Side-chain swaps in a minibinder against 2-C-methyl-D-erythritol 4-phosphate cytidylyltransferase

The target was 2-C-methyl-D-erythritol 4-phosphate cytidylyltransferase from the Nitrospinae/Tectomicrobia group.

Target sequence: MATESSPGPRREETLPPPSRVGAVVPAAGRGARLPGAVPKQFRPLGGLPLLWHPLYRLARSGAVGSIVLVLPPGSLGALGLPKDLGLSVQVTEGGARRQDSVERGLFALPPEVEWAVVHDGARPLLPPALVRACLEGALETGASLAALPVSDTVKRGGPGGFAEGTVPRDGLWLAQTPQVARRELLEKALRAARDEGREGTDEAALLEAIGVRVRLVPGDPMNLKVTRPEDLALAEAYLALSKEGGGA

Starting binder sequence: MSSEEEIEKMVDEGASAQEMADKANELAERGEADDALYAMALMVQKAMADGEGLEEAKRLLEEFLEKNKDRLDDDSKEYLENMIDTLKEKIQ

The two are predicted to dock like this:
Amino acid sequence: MATESSPGPRREETLPPPSRVGAVVPAAGRGARLPGAVPKQFRPLGGLPLLWHPLYRLARSGAVGSIVLVLPPGSLGALGLPKDLGLSVQVTEGGARRQDSVERGLFALPPEVEWAVVHDGARPLLPPALVRACLEGALETGASLAALPVSDTVKRGGPGGFAEGTVPRDGLWLAQTPQVARRELLEKALRAARDEGREGTDEAALLEAIGVRVRLVPGDPMNLKVTRPEDLALAEAYLALSKEGGGA
Amino acid sequence: MSSEEEIEKMVDEGASAQEMADKANELAERGEADDALYAMALMVQKAMADGEGLEEAKRLLEEFLEKNKDRLDDDSKEYLENMIDTLKEKIQ
């Protein structure tokens, strides 16, 4: 009667152990400020510096075993790191472009790390569950990213600032981070980009250019990138709302 | 002008550590705890970058924390305590 001896569940459907997963947090920022300017990563959000928030949220995901934080040149050790993350954090200096900073962070990951979780340091309100969803989404093809479906009508602009048409929004997404990849795939994508003189806007673009299929994982509006004062006020509002909703 | 812009202007104009701490206390008394912490963080960053005034920056942080502890939540206290510890290590 029993005829099939299938192997048990495939390993790619089970998340890798945290020791094999490392986060790269680019926080170097393109266009580092002139002397006297202070990067916004030290600006508090709800009492903690912006930069500490994603570190805590990566740690609390339970999916990541190590973090490489990539900071502007000359800023190593300027302010402390949170003491109770429960995992190792390395700090390294960024490069001229975000892509270069990601490459430096990837190089600094411990040798046992097989999966890279790349997450913007300017996205402080990363839901911990999104980290796990992106890692799970990456298992089949080796790559995934968090993204939001476009909800507004999209227009193509033309000369003189007039709308030239409406772009169908079905199938359009706005990229976020985390962006997750097998370490060796992302390394290959970065080498190919360098050899071709290419710059990608994100890790997914680099991976796409070498033929990797990248899984779209539904993101969260709360996971905004904080770059302007308006973004900080919105992040404060989201943080206050999650505390009122029972702290989940 | 926002408190954040005002604090950054003070730094650009060369405000002393004491002037930054006075501003931070003023902001904390008004209930603007995050901006107060920002002023203190910028004071610490300057002392660390200059390699001078580390003992004064530490004293001012300790005084700010003691004066404002009942106004500050646990996360704000954690950030301040981390800055104090960072200065202690650098002074060694």
């Amino acid at each position: 009667m029993a005829t099939e001896s299938s192997p048990g569940p495939r390993r790619e459907e089970t998340l890798p152990p945290p020791s094999r997963v490392g986060a790269v947090v680019p926080a170097a920022g393109r266009g580092a400020r002139l002397p006297g300017a202070v990067p916004k990563q030290f600006r508090p959000l709800g009492g903690l510096p912006l930069l500490w928030h994603p570190l805590y949220r990566l740690a609390r995901s339970g999916a990541v075993g190590s973090i490489v934080l990539v900071l502007p040149p000359g800023s190593l050790g300027a302010l402390g790191l949170p003491k109770d993350l429960g995992l190792s954090v390395q700090v390294t200096e960024g490069g001229a472009r975000r892509q270069d900073s990601v490459e430096r962070g990837l190089f600094a990951l411990p040798p046992e790390v097989e999966w890279a979780v790349v997450h913007d340091g300017a996205r402080p309100l990363l839901p911990p569950a999104l980290v796990r969803a992106c890692l799970e989404g990456a298992l089949e093809t080796g790559a995934s990213l968090a993204a939001l479906p476009v909800s507004d009508t999209v227009k193509r602009g033309g000369p003189g600032g007039f709308a030239e048409g409406t772009v169908p929004r079905d199938g359009l997404w706005l990229a976020q981070t985390p962006q997750v990849a097998r370490r060796e795939l992302l390394e290959k994508a970065l080498r190919a980009a360098r050899d071709e003189g290419r710059e990608g806007t994100d890790e997914a673009a680099l991976l796409e250019a070498i033929g990797v299929r990248v899984r779209l994982v539904p993101g969260d509006p709360m996971n905004l990138k904080v770059t302007r004062p308006e973004d900080l006020a919105l992040a404060e509002a989201y943080l206050a709302l999650s505390k009122e909703g029972g702290g989940a | 002008m926002s408190s954040e812009e005002e604090i950054e202007k003070m730094v650009d104009e060369g405000a002393s550590a004491q002037e930054m701490a006075d501003k931070a206390n003023e902001l904390a008394e008004r209930g603007e705890a995050d901006d107060a912490l920002y002023a203190m963080a910028l004071m610490v960053q300057k002392a660390m970058a200059d390699g001078e005034g580390l003992e004064e920056a530490k004293r001012l942080l300790e005084e700010f924390l003691e004066k404002n502890k009942d106004r500050l939540d646990d996360d704000s206290k954690e950030y301040l305590e981390n800055m104090i510890d960072t200065l202690k290590e650098k002074i060694q």

Nothing was measured in a lab: every structure and outcome here was computed.

The first variant, Y38E, replaced a tyrosine in the binder's third helix that lay against the target's Arg43 and Pro44. The swap appeared highly detrimental to predicted binding. No reliable complex emerged. Although glutamate can pair with arginine, this loop probably needed the broad surface of a ring.

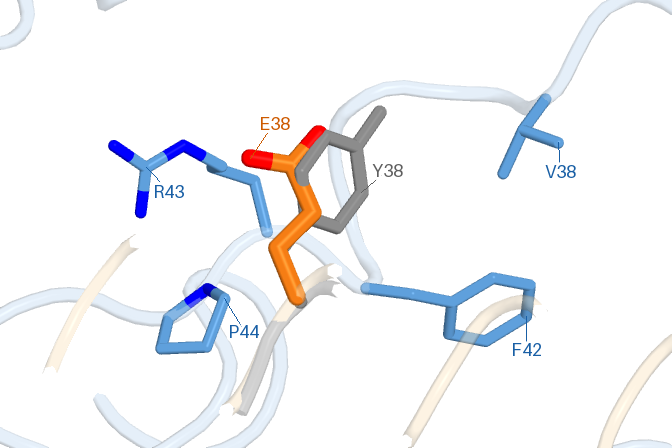
Y38E laid onto the parent's pose, with the old side chain gray, the new one orange and the target's Val38, Phe42, Arg43 and Pro44 blue. Dashes in these pictures mark polar contacts in a single prediction; some don't hold up in repeat predictions, and the text doesn't count them.

D12N changed an aspartate in the binder's first helix that only grazed the target's Gly36. Adding it was expected to make binding much weaker. The binder could no longer be placed with confidence, which so faint a contact did not explain.

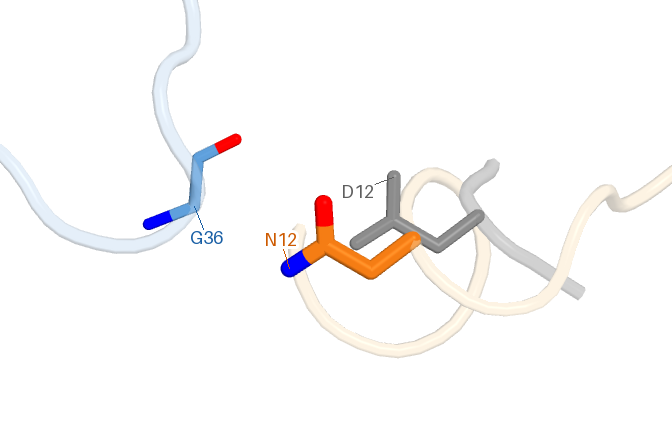
D12N near the target's Gly36.

Q45M replaced a third-helix glutamine resting on the target's Phe42. With this swap, the target was predicted to find the binder a far looser partner. There was no trustworthy pose to inspect, but methionine lacks glutamine's polar tip, which may have mattered.

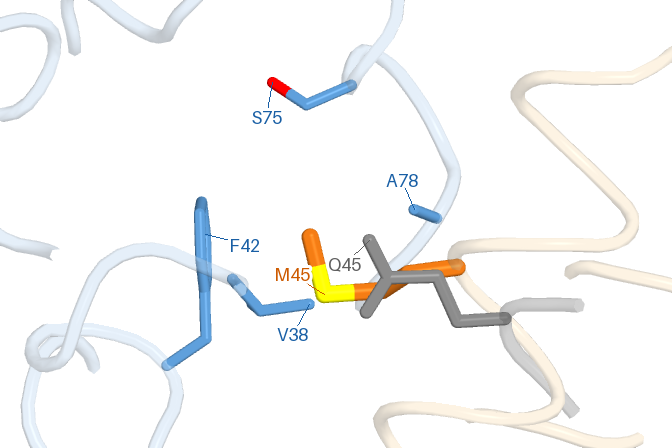
Q45M with the target's Val38, Phe42, Ser75 and Ala78.

E78R reversed a charge in the binder's fifth helix, where Glu78 leaned on the target's Trp52 and hydrogen-bonded to its Tyr56. According to the prediction, the swap made the binder better at holding the target, and the variant became the parent sequence. Arg78 only brushed the target's Leu48, Tyr56 and Asp84. Elsewhere, binder Gln45 gained a hydrogen bond to the backbone of target Ala78, and binder Glu89 formed a salt bridge with target Lys83. The benefit may have come from this resettling, or from removing an acid near Asp84.

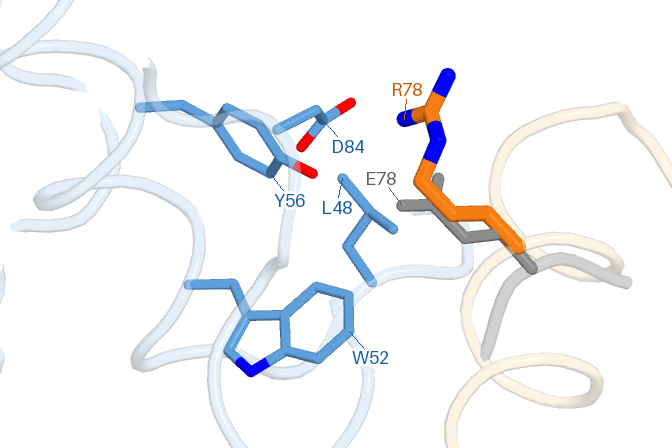
E78R with the target's Leu48, Trp52, Tyr56 and Asp84.

Y38W enlarged the binder ring that now sat on the target's Val38, Phe42, Arg43 and Pro44. The swap counted as a predicted upgrade to binding and was carried forward. Trp38 kept those partners, and binder Leu37 came to rest on target Pro44, although binder Gln45 lost its new hydrogen bond. The wider indole probably covered the loop more fully, consistent with glutamate's poor showing here.

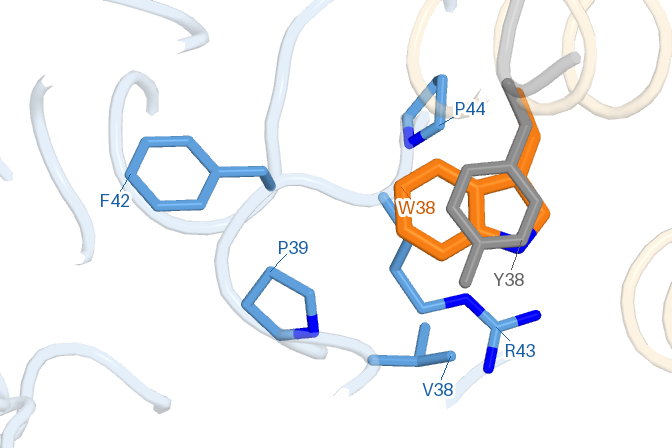
Y38W with the target's Val38, Pro39, Phe42, Arg43 and Pro44.

Y79W altered a fifth-helix tyrosine that hydrogen-bonded to the backbone of the target's Phe42 and nestled against its Pro44, Pro49 and Trp52. It appeared detrimental to modelled binding and was dropped. Trp79 reached target Leu48 and hydrogen-bonded to the backbone of target Ala78 and Leu79 instead. Despite gains elsewhere, binder Leu37, Trp38 and Met48 lost contact with target Pro44, Phe42 and Ala78, respectively. The bulkier ring may have pushed the third helix out of place.

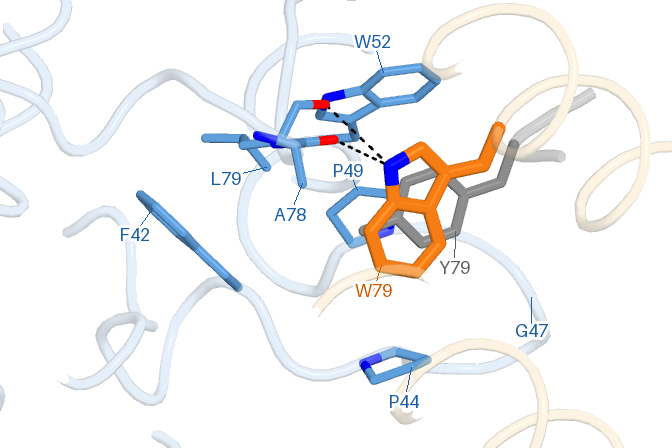
Y79W with the target's Phe42, Pro44, Gly47, Pro49, Trp52, Ala78 and Leu79.

T86N swapped a fifth-helix threonine that skimmed the target's Gly77 and Ala78. Adding it was expected to leave binding about the same, so the parent sequence stayed. Asn86 hydrogen-bonded to the target's Lys83 and Ala78 backbone. Such bonds may do little more than replace those made with water.

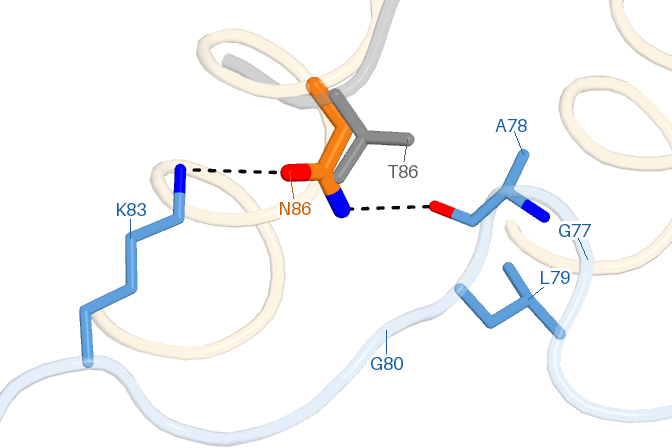
T86N with the target's Gly77, Ala78, Leu79, Gly80 and Lys83.

Q45Y replaced binder Gln45, which by now touched the target's Pro39 and Ala78. With this swap, the target was predicted to find the binder a tighter partner, and the variant became the parent sequence. Tyr45 spanned the target's Ala37, Pro39, Ala78 and Leu79 and hydrogen-bonded to the Ala37 backbone. Unlike methionine, tried in an earlier parent, tyrosine offered a rigid ring with a polar tip, which likely suited these nonpolar side chains and exposed backbone.

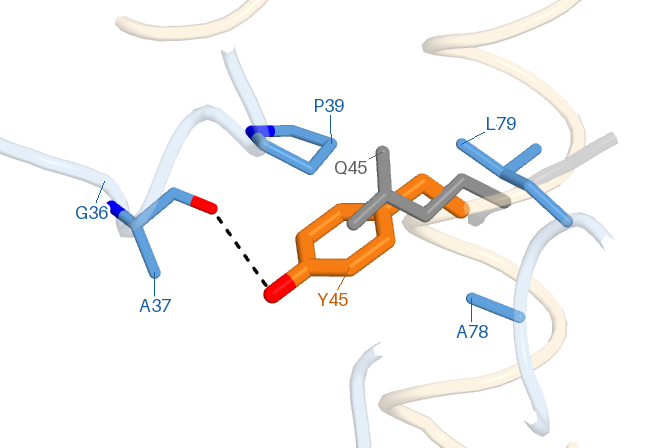
Q45Y with the target's Gly36, Ala37, Pro39, Ala78 and Leu79.

Y79F removed the hydroxyl from binder Tyr79, still bonded to the target's Phe42 backbone and seated on its Pro44, Pro49 and Trp52. According to the prediction, the binder was no better or worse at holding the target, and tyrosine was kept. Phe79 retained only Pro49 and Trp52. Taken with the tryptophan result, this suggested that ring size mattered more than the hydrogen bond.

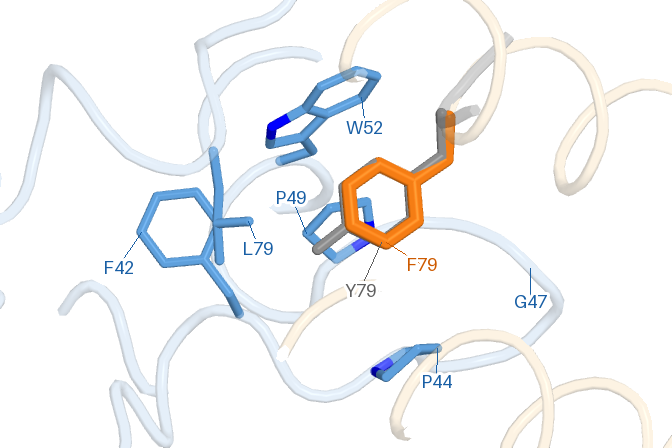
Y79F with the target's Phe42, Pro44, Gly47, Pro49, Trp52 and Leu79.

E8L changed a first-helix glutamate in marginal contact with the target's Leu34 and Val38. The swap counted as a severe downgrade to predicted binding. No convincing complex formed. Leucine might have been expected to suit those nonpolar neighbors, so the contacts left this unexplained.

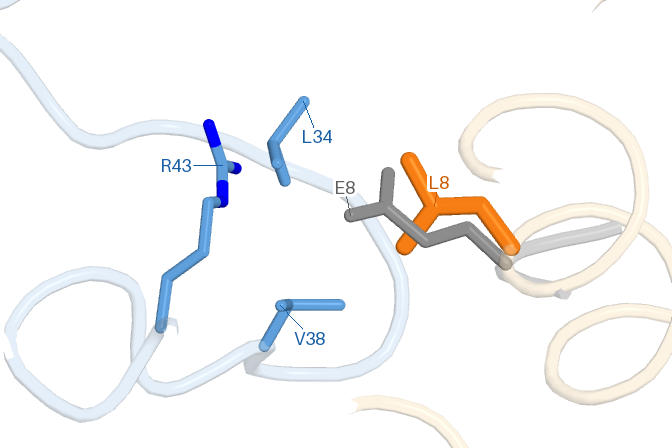
E8L laid onto the parent's pose, with the target's Leu34, Val38 and Arg43.

D34F replaced a third-helix aspartate that lay along the target's Pro44, Leu45 and Gly46, hydrogen-bonded to its Gly46 and Gly47 backbone, and sat near the like charge of its Glu236. The swap appeared inconsequential for computed binding and was not kept. Phe34 rested on target Gly46, Gly47 and Glu236, and binder Glu8 settled against target Val38, while binder Tyr79 drew away from target Pro44 and Trp52. New packing and relief from repulsion perhaps offset the lost bonds.

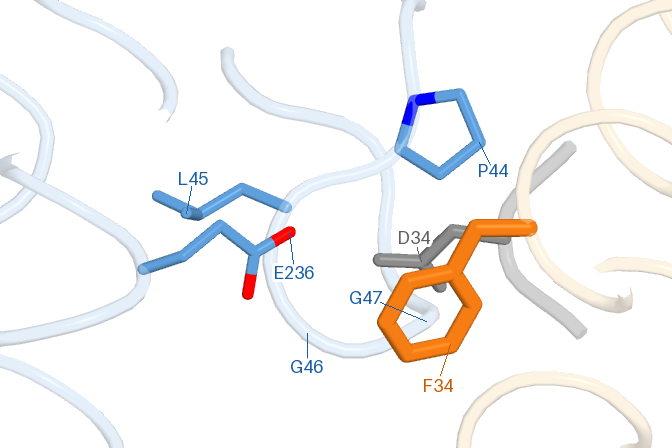
D34F with the target's Pro44, Leu45, Gly46, Gly47 and Glu236.

D75N neutralized a fifth-helix aspartate lying against the target's Gly47 and Leu48. Adding it was expected to make binding essentially no different, and the parent sequence stood. Asn75 kept both contacts and added a hydrogen bond to the target's Gly46 backbone. The charge seemed dispensable when shape was preserved.

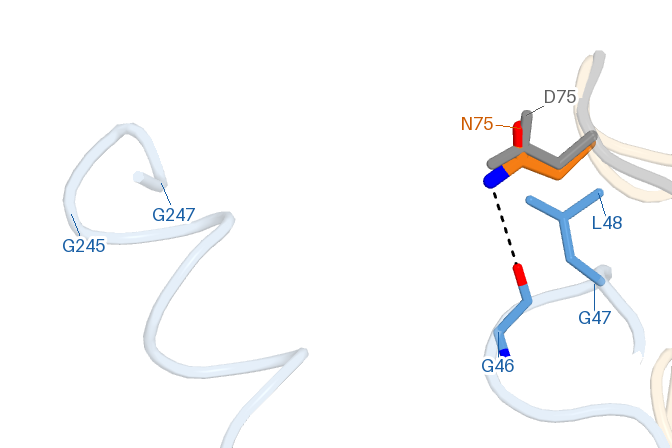
D75N with the target's Gly46, Gly47, Leu48, Gly245 and Gly247.

R78K exchanged one positive side chain for another where binder Arg78 now rested on the target's Trp52. With this swap, the target was predicted to find the binder a much looser partner. The pose became uncertain, so positive charge alone could hardly explain arginine's advantage over glutamate. Its flat guanidinium group may suit the tryptophan better than lysine's amine does.

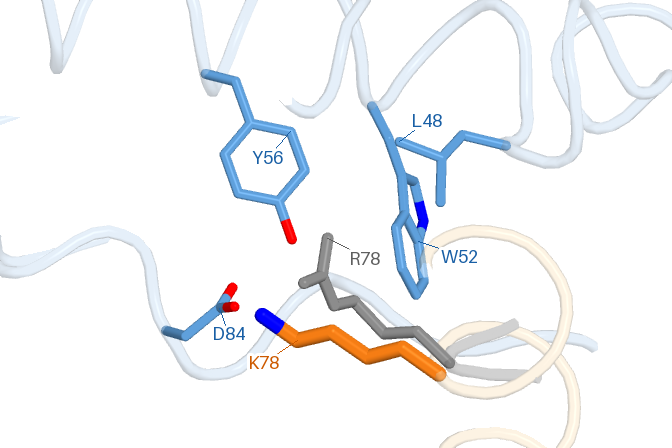
R78K laid onto the parent's pose, with the target's Leu48, Trp52, Tyr56 and Asp84.

D75E lengthened the binder aspartate beside the target's Gly47 and Leu48 by one carbon. According to the prediction, it made the binder far worse at holding the target. No dependable pose remained. Since asparagine was tolerated, the extra length was the likely problem so close to the target's backbone.

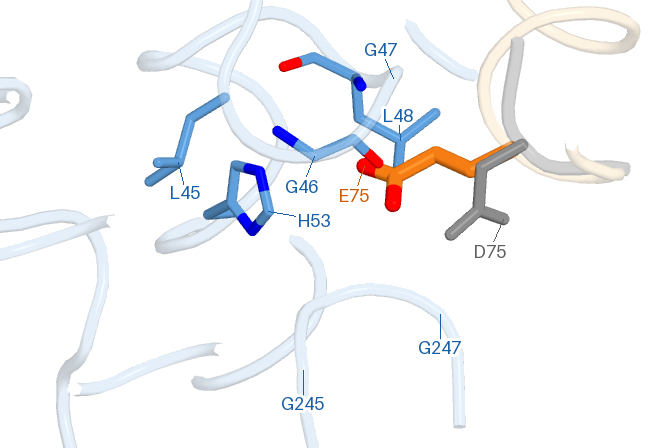
D75E laid onto the parent's pose, with the target's Leu45, Gly46, Gly47, Leu48, His53, Gly245 and Gly247.

E8R reversed the charge of binder Glu8, at the fringe of the target's Leu34 and Val38. The swap counted as a major downgrade to predicted binding. As with leucine, no credible complex emerged. Both swaps removed an acid in the vicinity of target Arg43, so longer-range attraction may have mattered, though no direct contact showed it.

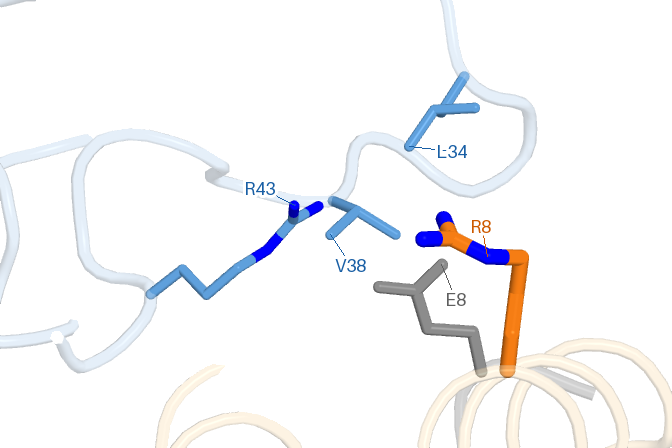
E8R laid onto the parent's pose, with the target's Leu34, Val38 and Arg43.

T86F put a ring in place of binder Thr86, which lightly touched the target's loop-adjacent stretch of Gly77, Ala78, Leu79 and Gly80. It appeared strongly detrimental to modelled binding. The binder had no well-defined position on the target. A spot that accepted threonine and asparagine probably lacked room for phenylalanine.

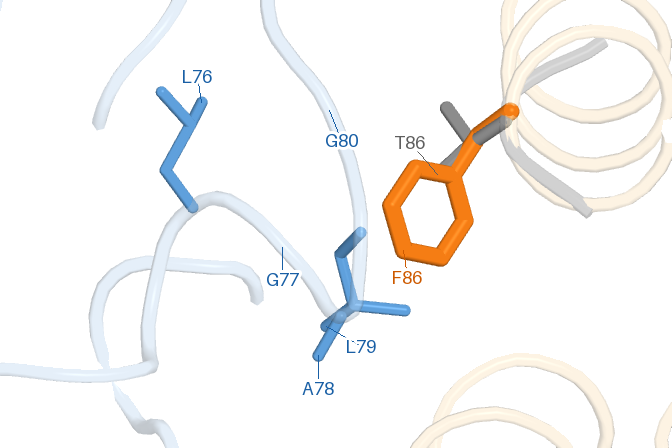
T86F laid onto the parent's pose, with the target's Leu76, Gly77, Ala78, Leu79 and Gly80.

M48S shortened a third-helix methionine that leaned on the target's Ala78. Adding it was expected to leave binding much as it was, and methionine stayed. Ser48 touched target Gly77 and hydrogen-bonded to the target's Ala78 backbone, apparently an even trade for the lost nonpolar contact.

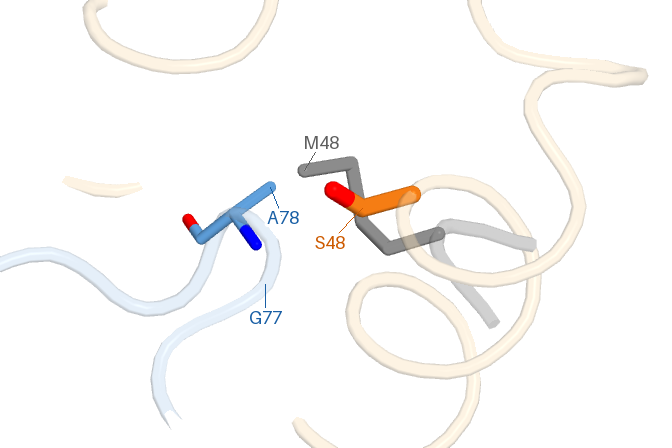
M48S with the target's Gly77 and Ala78.

The best design combined Y38W+Q45Y+E78R. It had a confidently modelled interface and was predicted to bind far better than the starting binder.

Final sequence: MSSEEEIEKMVDEGASAQEMADKANELAERGEADDALWAMALMVYKAMADGEGLEEAKRLLEEFLEKNKDRLDDDSKRYLENMIDTLKEKIQ

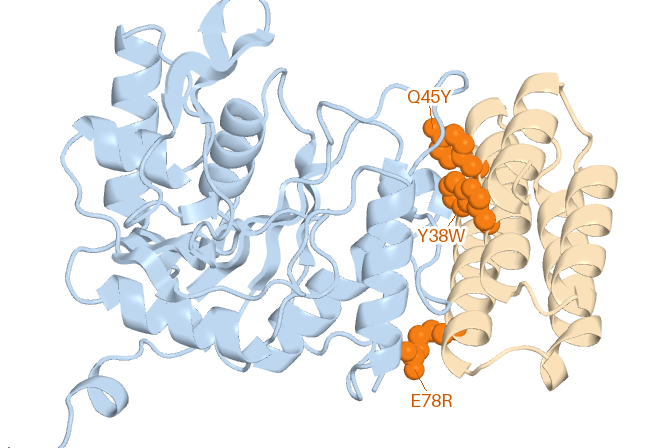
The whole final complex, with the target pale blue, the binder pale orange and the side chains that differ from the start as orange spheres.

The predictions favored a binder whose third and fifth helices carry the interface with well-fitted aromatic rings. At binder position 38, tryptophan best covered the target's Val38, Pro39, Phe42, Arg43 and Pro44. At 45, tyrosine bridged target Ala37 and Pro39 to Ala78 and Leu79. At 79, a single ring, tyrosine or phenylalanine, suited target Pro49 and Trp52. At 78, arginine was preferred beside that same tryptophan.

Around this core, the predictions favored keeping binder Glu8 and Asp12, for uncertain reasons, and short polar side chains at 75 and 86. Positions 34 and 48 each tolerated a very different residue. Binder Glu4 and Glu89 formed salt bridges with target Arg43 and Lys83, but were never varied. The choices to avoid were glutamate at 38 or 75, methionine at 45, lysine at 78, tryptophan at 79 and phenylalanine at 86. Extra hydrogen bonds alone brought no clear predicted gain.